# Side-chain changes in a nanobody against a fibronectin type-III domain of rat CD45

A β-sheet surface poses an awkward chemical problem: its exposed backbone needs hydrogen-bond partners, while its side chains mix greasy and charged groups at close quarters. The site studied here, on a fibronectin type-III domain of rat receptor-type tyrosine-protein phosphatase C (CD45), was of this kind. The target stretch from Leu45 to Asn50 offered strand backbone, and nearby the acidic Glu38 lay among Ile36, Tyr72, Tyr74 and Leu79.

Target sequence: RPGKVNGMKTSRASDNSINVTCNSPYEINGPEARYILEVKSGGSLVKTFNQSTCKFVVDNLYYSTDYEFLVYFYNGEYLGDPEIKPQSTSYNS

Starting nanobody (VHH), 125 residues: DVQLVESGGGLVQPGGSLRLSCAASGRTFRNYVMGWFRQAPGKEREFVVAIQLPSPTPDAVSLEGRFTISRDNAKNTVYLQINSLRPEDTAVYYCASFDPTGSSSVPDADNYDYWGQGTLVTVSS

The predicted pose of the binder on its target:
Amino acid sequence: RPGKVNGMKTSRASDNSINVTCNSPYEINGPEARYILEVKSGGSLVKTFNQSTCKFVVDNLYYSTDYEFLVYFYNGEYLGDPEIKPQSTSYNS
Amino acid sequence: DVQLVESGGGLVQPGGSLRLSCAASGRTFRNYVMGWFRQAPGKEREFVVAIQLPSPTPDAVSLEGRFTISRDNAKNTVYLQINSLRPEDTAVYYCASFDPTGSSSVPDADNYDYWGQGTLVTVSS
């Protein structure tokens, strides 16, 4: 199985959007490299992303809302354990 | 070709609990979203909860804390645990799935490619 992604960061891009970035895991152990992002609100999965690069722009979020971001590495065969970061949006200015 | 079959619906008392099952066949669960929707009489279908498969953790995700989704990858089955049932939970419950590609809104029913036939949950008043 692949390792966890490294250097995961979240930051506000705007009042209702959040950037999520990371680097590849140390151990890939498979033929492919995909990054899966899950976005949760109140424990509920609300958005999912599947990309070849670990640079996500998560837009169209509710204002003043707490989110949880989970990034998994998919190596073509297995999904690694996620790195998890909370990040909230700001009020509507 | 994925086929989804729900089971576990029935008549329950307010405050009771029920566990619904959704068995999948046709393809292995590799990088799927599996979700539960419900439709009450005279209402539009609404999103309940979803989980992405496979997950390395058997995490449950609940809407309002009363609805918990879980999975058994060996059986290609997801479960919806419904606790503290209320009369307003009366609905046909549907299991659905899709393969995420790019960015996908999970509550959006239009993104789901495969649907079960539904199982009726009735909560007595």

All structures and outcomes described here came from computation, and none was measured experimentally. Residues are numbered sequentially along each chain, without an antibody numbering scheme.

Initially, the binder's CDR3 ran along the target strand, with Gly102, Ser104 and Val106 pairing backbone to backbone with target Asn50, Thr48 and Val46, respectively. In CDR2, Gln52 touched target Glu38 and hydrogen-bonded to Thr48, while Pro56 rested on target Tyr72 and Leu79. Each candidate was built from the best design so far and compared with it.

## Asn31→Gln

Asn31→Gln, in CDR1, was predicted to strengthen binding greatly. Asparagine had grazed target Ile36 and Asn50, and the longer glutamine also brushed Tyr74. The pose shifted, letting binder Leu53 pack against target Ile36 and Glu38 and hydrogen-bond to Glu38 through its backbone. The benefit probably came from this repositioning, since glutamine's own contacts were faint. The change was carried forward.

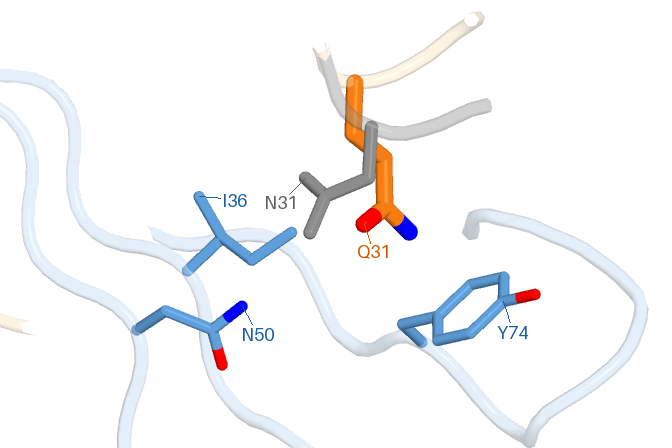
Asn31→Gln beside target Ile36, Asn50 and Tyr74, with the old side chain gray, the new one orange and target residues blue. In every panel, a dashed line is a polar contact in that particular model; the discussion ignores those that don't recur across predictions.

## Val33→Leu + Ser103→Thr

The predicted effect of Val33→Leu in CDR1 with Ser103→Thr in CDR3 was strongly negative. Valine had scarcely reached target Thr48, whereas leucine packed on Leu45; threonine kept serine's contact with target Phe49. These contacts did not explain the loss, and both changes were discarded.

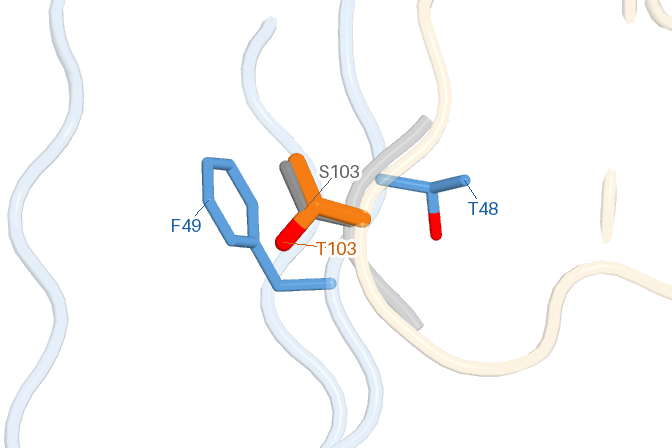
Ser103→Thr with target Thr48 and Phe49.

## Gln52→Ile

With Gln52→Ile in CDR2, the candidate was expected to be a much weaker binder. Glutamine had hydrogen-bonded to target Thr48, which a hydrocarbon side chain cannot do, and no reliable binding arrangement emerged. This pose may have depended on that bond, so glutamine stayed.

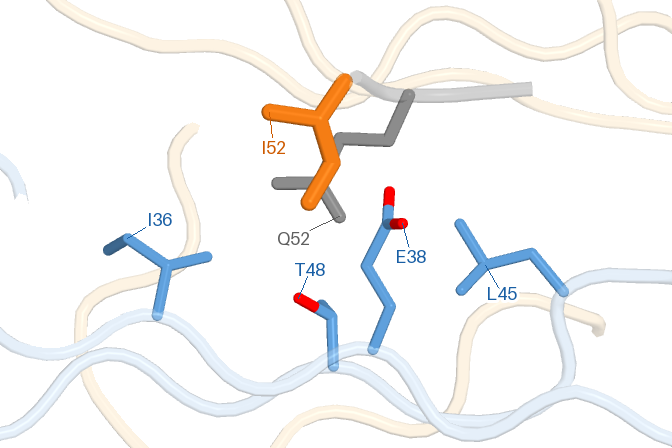
Gln52→Ile among target Ile36, Glu38, Leu45 and Thr48.

## Pro54→Trp

Pro54→Trp, also in CDR2, was predicted to be highly damaging. Proline's backbone had hydrogen-bonded to target Tyr72; tryptophan instead lay against Tyr74 and Leu79. Binder Pro56 gained contact with target Tyr72, but binder Leu53 lost its hold on target Ile36 and Glu38. The bulky ring apparently found its contacts by displacing the loop.

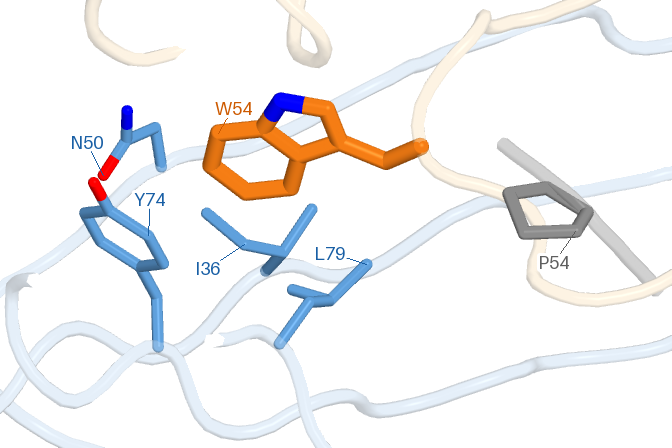
Pro54→Trp near target Ile36, Asn50, Tyr74 and Leu79, with the old binder laid onto the new pose.

## Ser55→Ala + Ser104→Phe

Combining Ser55→Ala in CDR2 with Ser104→Phe in CDR3 was predicted to weaken binding severely. Ser55 had lightly touched target Lys40, Leu70 and Tyr72, and Ser104 had paired with the backbone of target Thr48. The candidate could not be placed with confidence. A phenyl ring might have crowded the strand pairing, although the lost Ser55 hydroxyl could also have mattered.

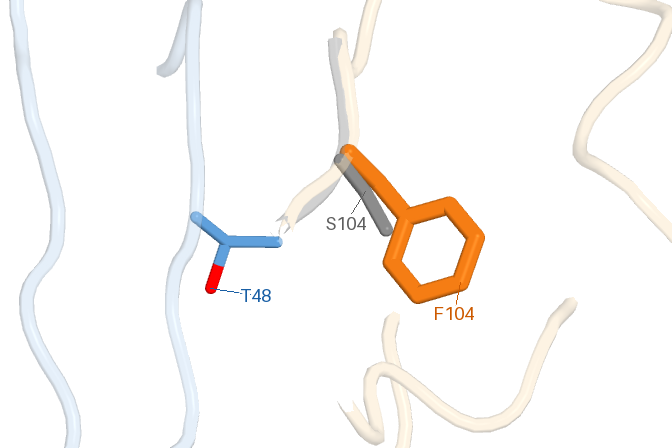
Ser104→Phe beside target Thr48.

## Arg30→Gly + Pro107→Leu

Arg30→Gly in CDR1 and Pro107→Leu in CDR3 were together predicted to be tolerated, with no clear gain. Arginine's glancing contact with target Glu77 disappeared, and leucine took over proline's packing on target Val46, suggesting that either nonpolar residue could cover it. Neither change was kept.

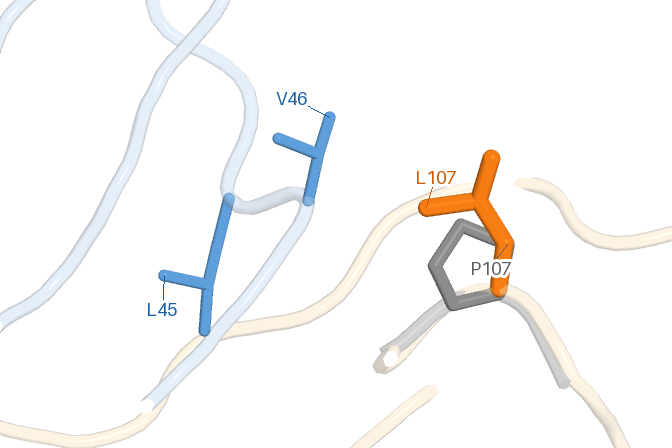
Pro107→Leu beside target Leu45 and Val46.

## Asp59→Tyr

The CDR2 change Asp59→Tyr gave a candidate predicted to bind far more weakly. Aspartate had just reached target Lys40 and Gly43, while tyrosine found no lasting partner. Binder Gln52 gained packing on target Glu38, but binder Leu53 lost its contacts with target Ile36 and Glu38. Removing a negative charge near the lysine may have unsettled the loop.

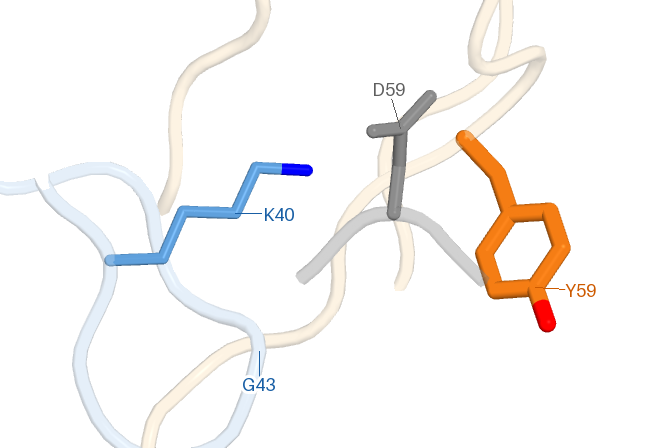
Asp59→Tyr near target Lys40 and Gly43.

## Leu53→Trp

For Leu53→Trp in CDR2, the predicted effect was sharply negative. Leucine had nestled among target Ile36, Glu38, Tyr72 and Leu79, with a backbone hydrogen bond to Glu38. Tryptophan made no stable contact, and the bond from binder Pro54 to target Tyr72 also vanished. The indole was presumably too large for that space.

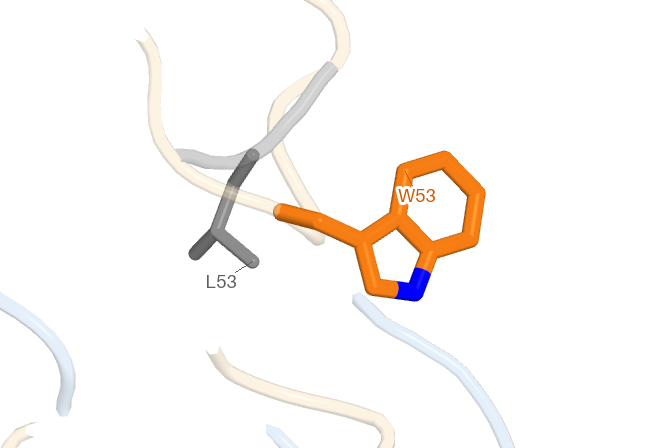
Leu53→Trp, with the old binder laid onto the new pose and no target residue close enough to draw.

## Ser55→Gly + Val106→Gly

Ser55→Gly in CDR2 plus Val106→Gly in CDR3 was expected to yield a much weaker binder, and no dependable pose was found. Ser55 had made only light contacts, whereas Val106 had covered target Leu45 through Thr48 and paired with the Val46 backbone. Glycine removes side-chain packing and loosens a chain, making Val106 the likelier source of the loss, though it was not changed alone.

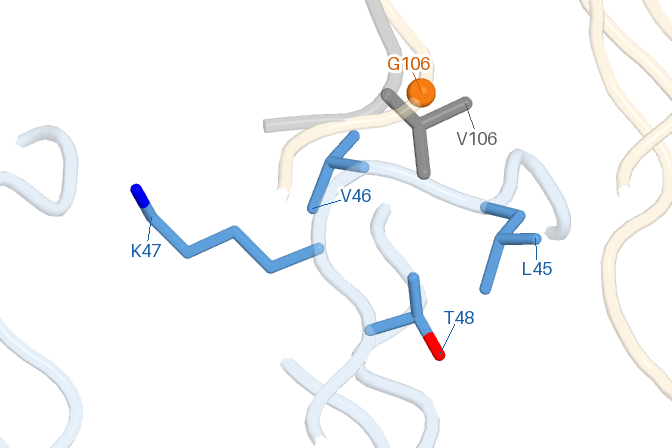
Val106→Gly beside target Leu45, Val46, Lys47 and Thr48, with the variant laid onto the earlier design's pose.

## Pro100→Met

Pro100→Met, in CDR3, was predicted to be highly advantageous. Methionine preserved proline's packing on target Thr48 and added a backbone hydrogen bond to target Asn50. Proline lacks an amide hydrogen and restricts the backbone, so its removal plausibly allowed a better fit along the strand.

The pose shifted again. Binder Gln52 moved its hydrogen bond from target Thr48 to Glu38, and binder Pro56 settled on target Tyr72 and Leu79. Binder Leu53 gave up its packing on target Ile36 and its bond to Glu38. This candidate became the best design so far.

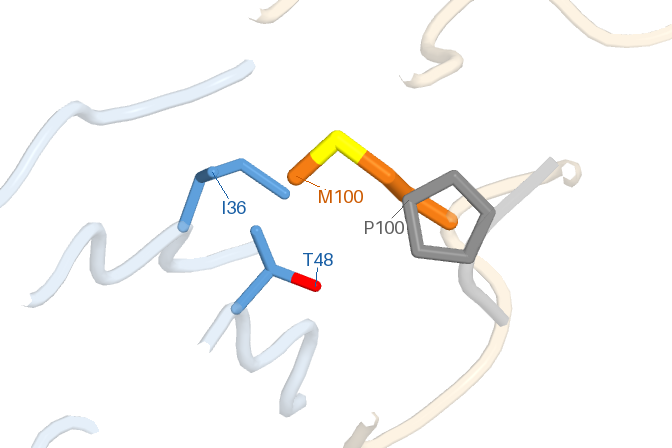
Pro100→Met beside target Ile36 and Thr48.

## Gln52→Ile + Met100→Ile

With Gln52→Ile in CDR2 and Met100→Ile in CDR3, the nanobody was predicted to bind more tightly. Ile52 gave up the hydrogen bond to target Glu38 but still packed against it and also reached Tyr72. Ile100 retained methionine's contacts with target Thr48 and Asn50, and binder Arg30 formed a salt bridge with target Glu32.

Gln52→Ile had earlier been predicted to be damaging, but position 52 no longer bonded to target Thr48, which may explain the contrast. The contributions of the isoleucines could not be separated, and both were carried forward.

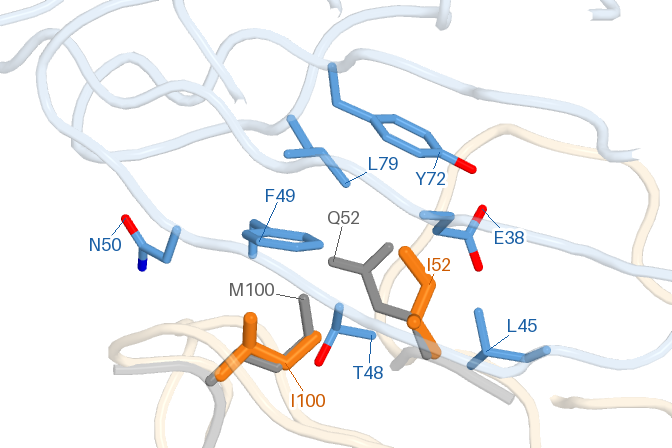
Gln52→Ile + Met100→Ile among target Glu38, Thr48, Asn50 and Tyr72.

## Ile100→Ser

Ile100→Ser in CDR3 was predicted to weaken binding substantially. Serine kept the backbone bond to target Asn50 but replaced packing on Thr48 with a hydrogen bond. In CDR1, Arg30 lost target Glu32 and Tyr74, and Gln31 lost target Leu79. A small polar group seemed a poor substitute for nonpolar cover over the threonine.

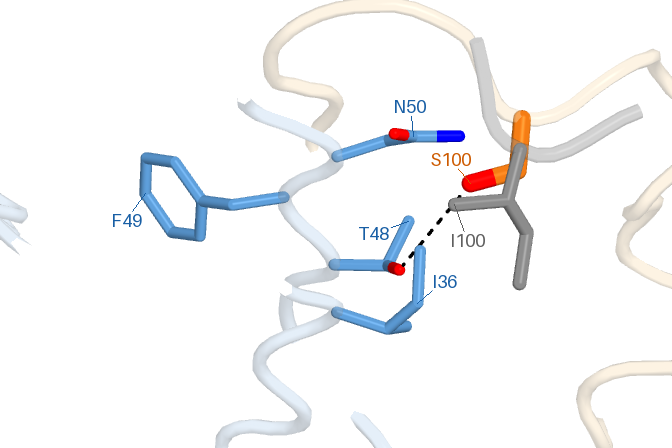
Ile100→Ser with target Ile36, Thr48, Phe49 and Asn50.

## Ile52→Asn + Pro56→Asn

The CDR2 pair Ile52→Asn + Pro56→Asn had a strongly negative predicted effect. Asn52 hydrogen-bonded to target Glu38 but no longer packed on Tyr72. Asn56 merely skimmed target Arg1 and Leu79 through Asp81, where proline had rested on Tyr72 and Leu79. The binder's Arg30 salt bridge also broke. Together, the amides probably left a hydrophobic patch poorly covered.

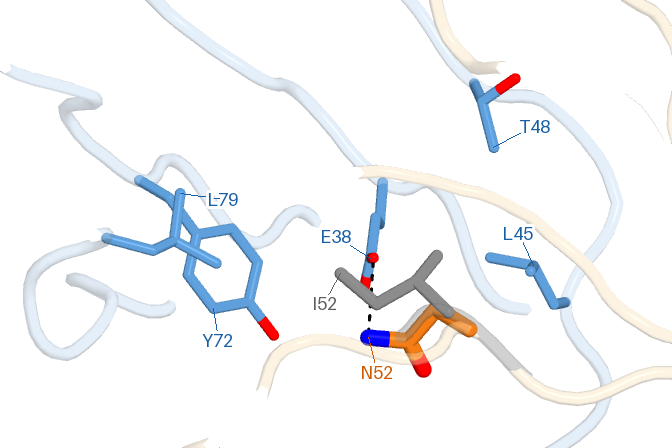
Ile52→Asn near target Glu38, Tyr72 and Leu79.

## Gln31→Phe + Ala50→Met

Gln31→Phe in CDR1 with Ala50→Met in CDR2 was predicted to be very damaging. Glutamine had by then packed on target Tyr74 and Leu79; phenylalanine kept Leu79 but exchanged Tyr74 for Ile36. Methionine pressed on target Leu45, which alanine had only grazed, and the binder's Arg30 salt bridge was lost. Either larger side chain might have disturbed the fit.

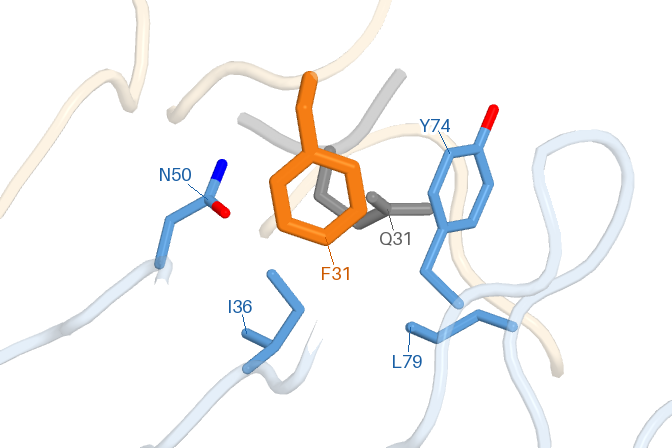
Gln31→Phe among target Ile36, Asn50, Tyr74 and Leu79.

## Ile100→Trp

The candidate carrying Ile100→Trp in CDR3 was expected to be a far weaker binder. Tryptophan kept isoleucine's contacts, added packing on target Ile36 and Asn50, and hydrogen-bonded to Thr48. However, binder Arg30, Gln31 and Ile52 lost their packing on target Tyr74, Leu79 and Tyr72, respectively. The ring appeared to act as a wedge, gaining local contact while lifting the other loops.

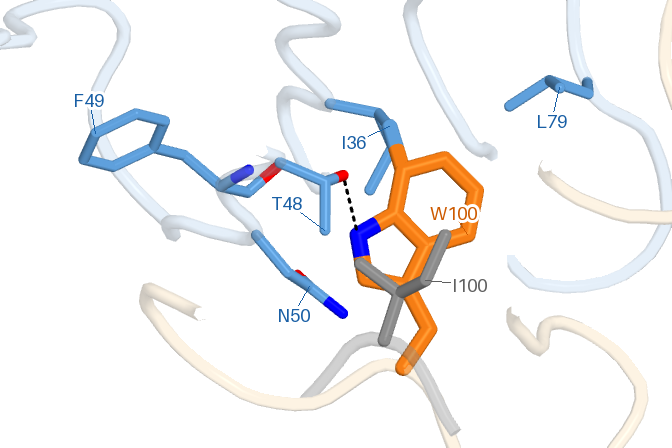
Ile100→Trp among target Ile36, Thr48, Asn50 and Leu79.

## Arg30→Ala + Ser104→Asn

Arg30→Ala in CDR1 plus Ser104→Asn in CDR3 left predicted binding essentially unchanged and was not adopted. Alanine still touched target Tyr74 but could not form the salt bridge with Glu32, while asparagine preserved the backbone pairing with target Thr48. The salt bridge therefore seemed dispensable, and its loss was unlikely to explain the earlier setbacks by itself.

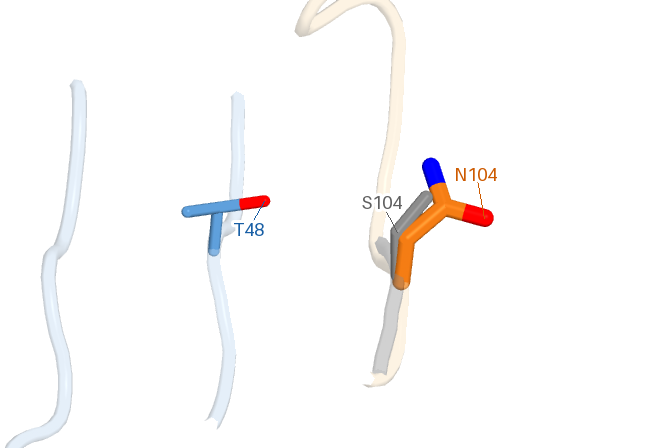
Ser104→Asn beside target Thr48.

## Ser103→Asn

Ser103→Asn, in CDR3, was predicted to be tolerated without benefit. Both residues lay against target Phe49, and the amide gained no hydrogen bond that might have distinguished it. Serine was retained.

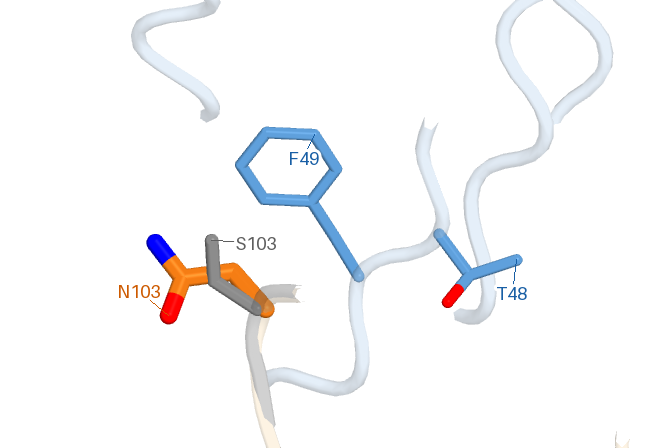
Ser103→Asn with target Thr48 and Phe49.

## Ile52→Trp + Ser105→Gly

A much weaker binder was expected from Ile52→Trp in CDR2 with Ser105→Gly in CDR3. Tryptophan extended isoleucine's packing to target Ile36 and Leu79, while glycine, like serine, only brushed target Val46 and Lys47. Binder Ser55, Pro56 and Thr57 gained contacts with target Glu38, Pro82 and Lys40, respectively, but CDR1 lost target Glu32 and Tyr74. Bulk may again have favored one loop at another's expense, though glycine's flexibility could have contributed.

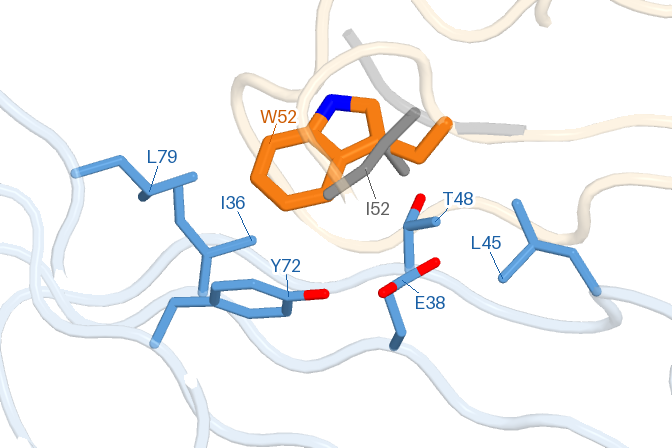
Ile52→Trp among target Ile36, Glu38, Tyr72 and Leu79.

## Val33→Ile + Ile100→Trp

Val33→Ile in CDR1 combined with Ile100→Trp in CDR3 was predicted to weaken binding greatly. Valine had lightly touched target Leu45 and Thr48, and Ile100 had engaged target Thr48 and Asn50, but the candidate had no credible pose. Tryptophan alone had already been predicted to be damaging, and enlarging position 33 did not rescue it.

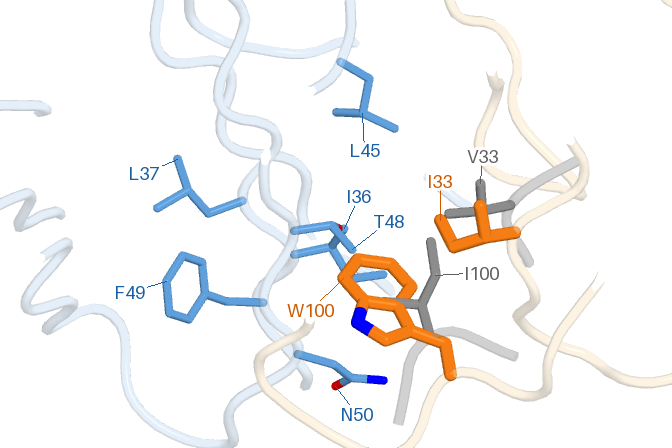
Val33→Ile + Ile100→Trp near target Ile36, Leu45, Thr48 and Asn50.

## The resulting design and the preferences of the site

The best design overall carried Asn31→Gln + Gln52→Ile + Pro100→Ile. It had a confidently modelled interface and was predicted to bind far more tightly than the starting nanobody.

Final sequence: DVQLVESGGGLVQPGGSLRLSCAASGRTFRQYVMGWFRQAPGKEREFVVAIILPSPTPDAVSLEGRFTISRDNAKNTVYLQINSLRPEDTAVYYCASFDITGSSSVPDADNYDYWGQGTLVTVSS

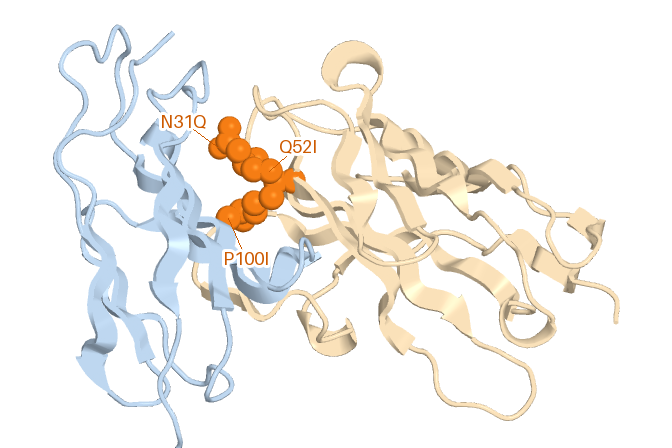
The whole final complex, with the target pale blue, the binder pale orange and side chains that differ from the start as orange spheres.

The predictions favored a CDR3 paired along the target strand, with binder positions 100 and 102 bonding to target Asn50, Ser104 to Thr48 and Val106 to Val46. Position 100 was best served by a medium-sized nonpolar side chain, methionine or isoleucine, covering target Thr48; proline, serine and tryptophan fared worse. Val106 supplied packing across target Leu45 to Lys47. Binder positions 103 and 104 accepted asparagine, 107 accepted leucine, and 30 did not appear to need its charge.

Beside the strand, the predictions favored moderate side chains over target Tyr72, Tyr74 and Leu79: glutamine at binder position 31, proline at 56 and, once position 100 had changed, isoleucine at 52. Binder Ser55 hydrogen-bonded to target Tyr72, while binder Thr57 and framework Leu63 extended the interface to target Pro82 and Gly43–Ser44, respectively.

The predictions argued against trading nonpolar packing for small polar groups and, most consistently, against aromatic bulk. Every candidate that introduced an aromatic residue, alone or in a pair, was expected to bind much more weakly, even when it gained local contacts. The modelled site preferred side chains that let all the CDRs rest on the sheet together.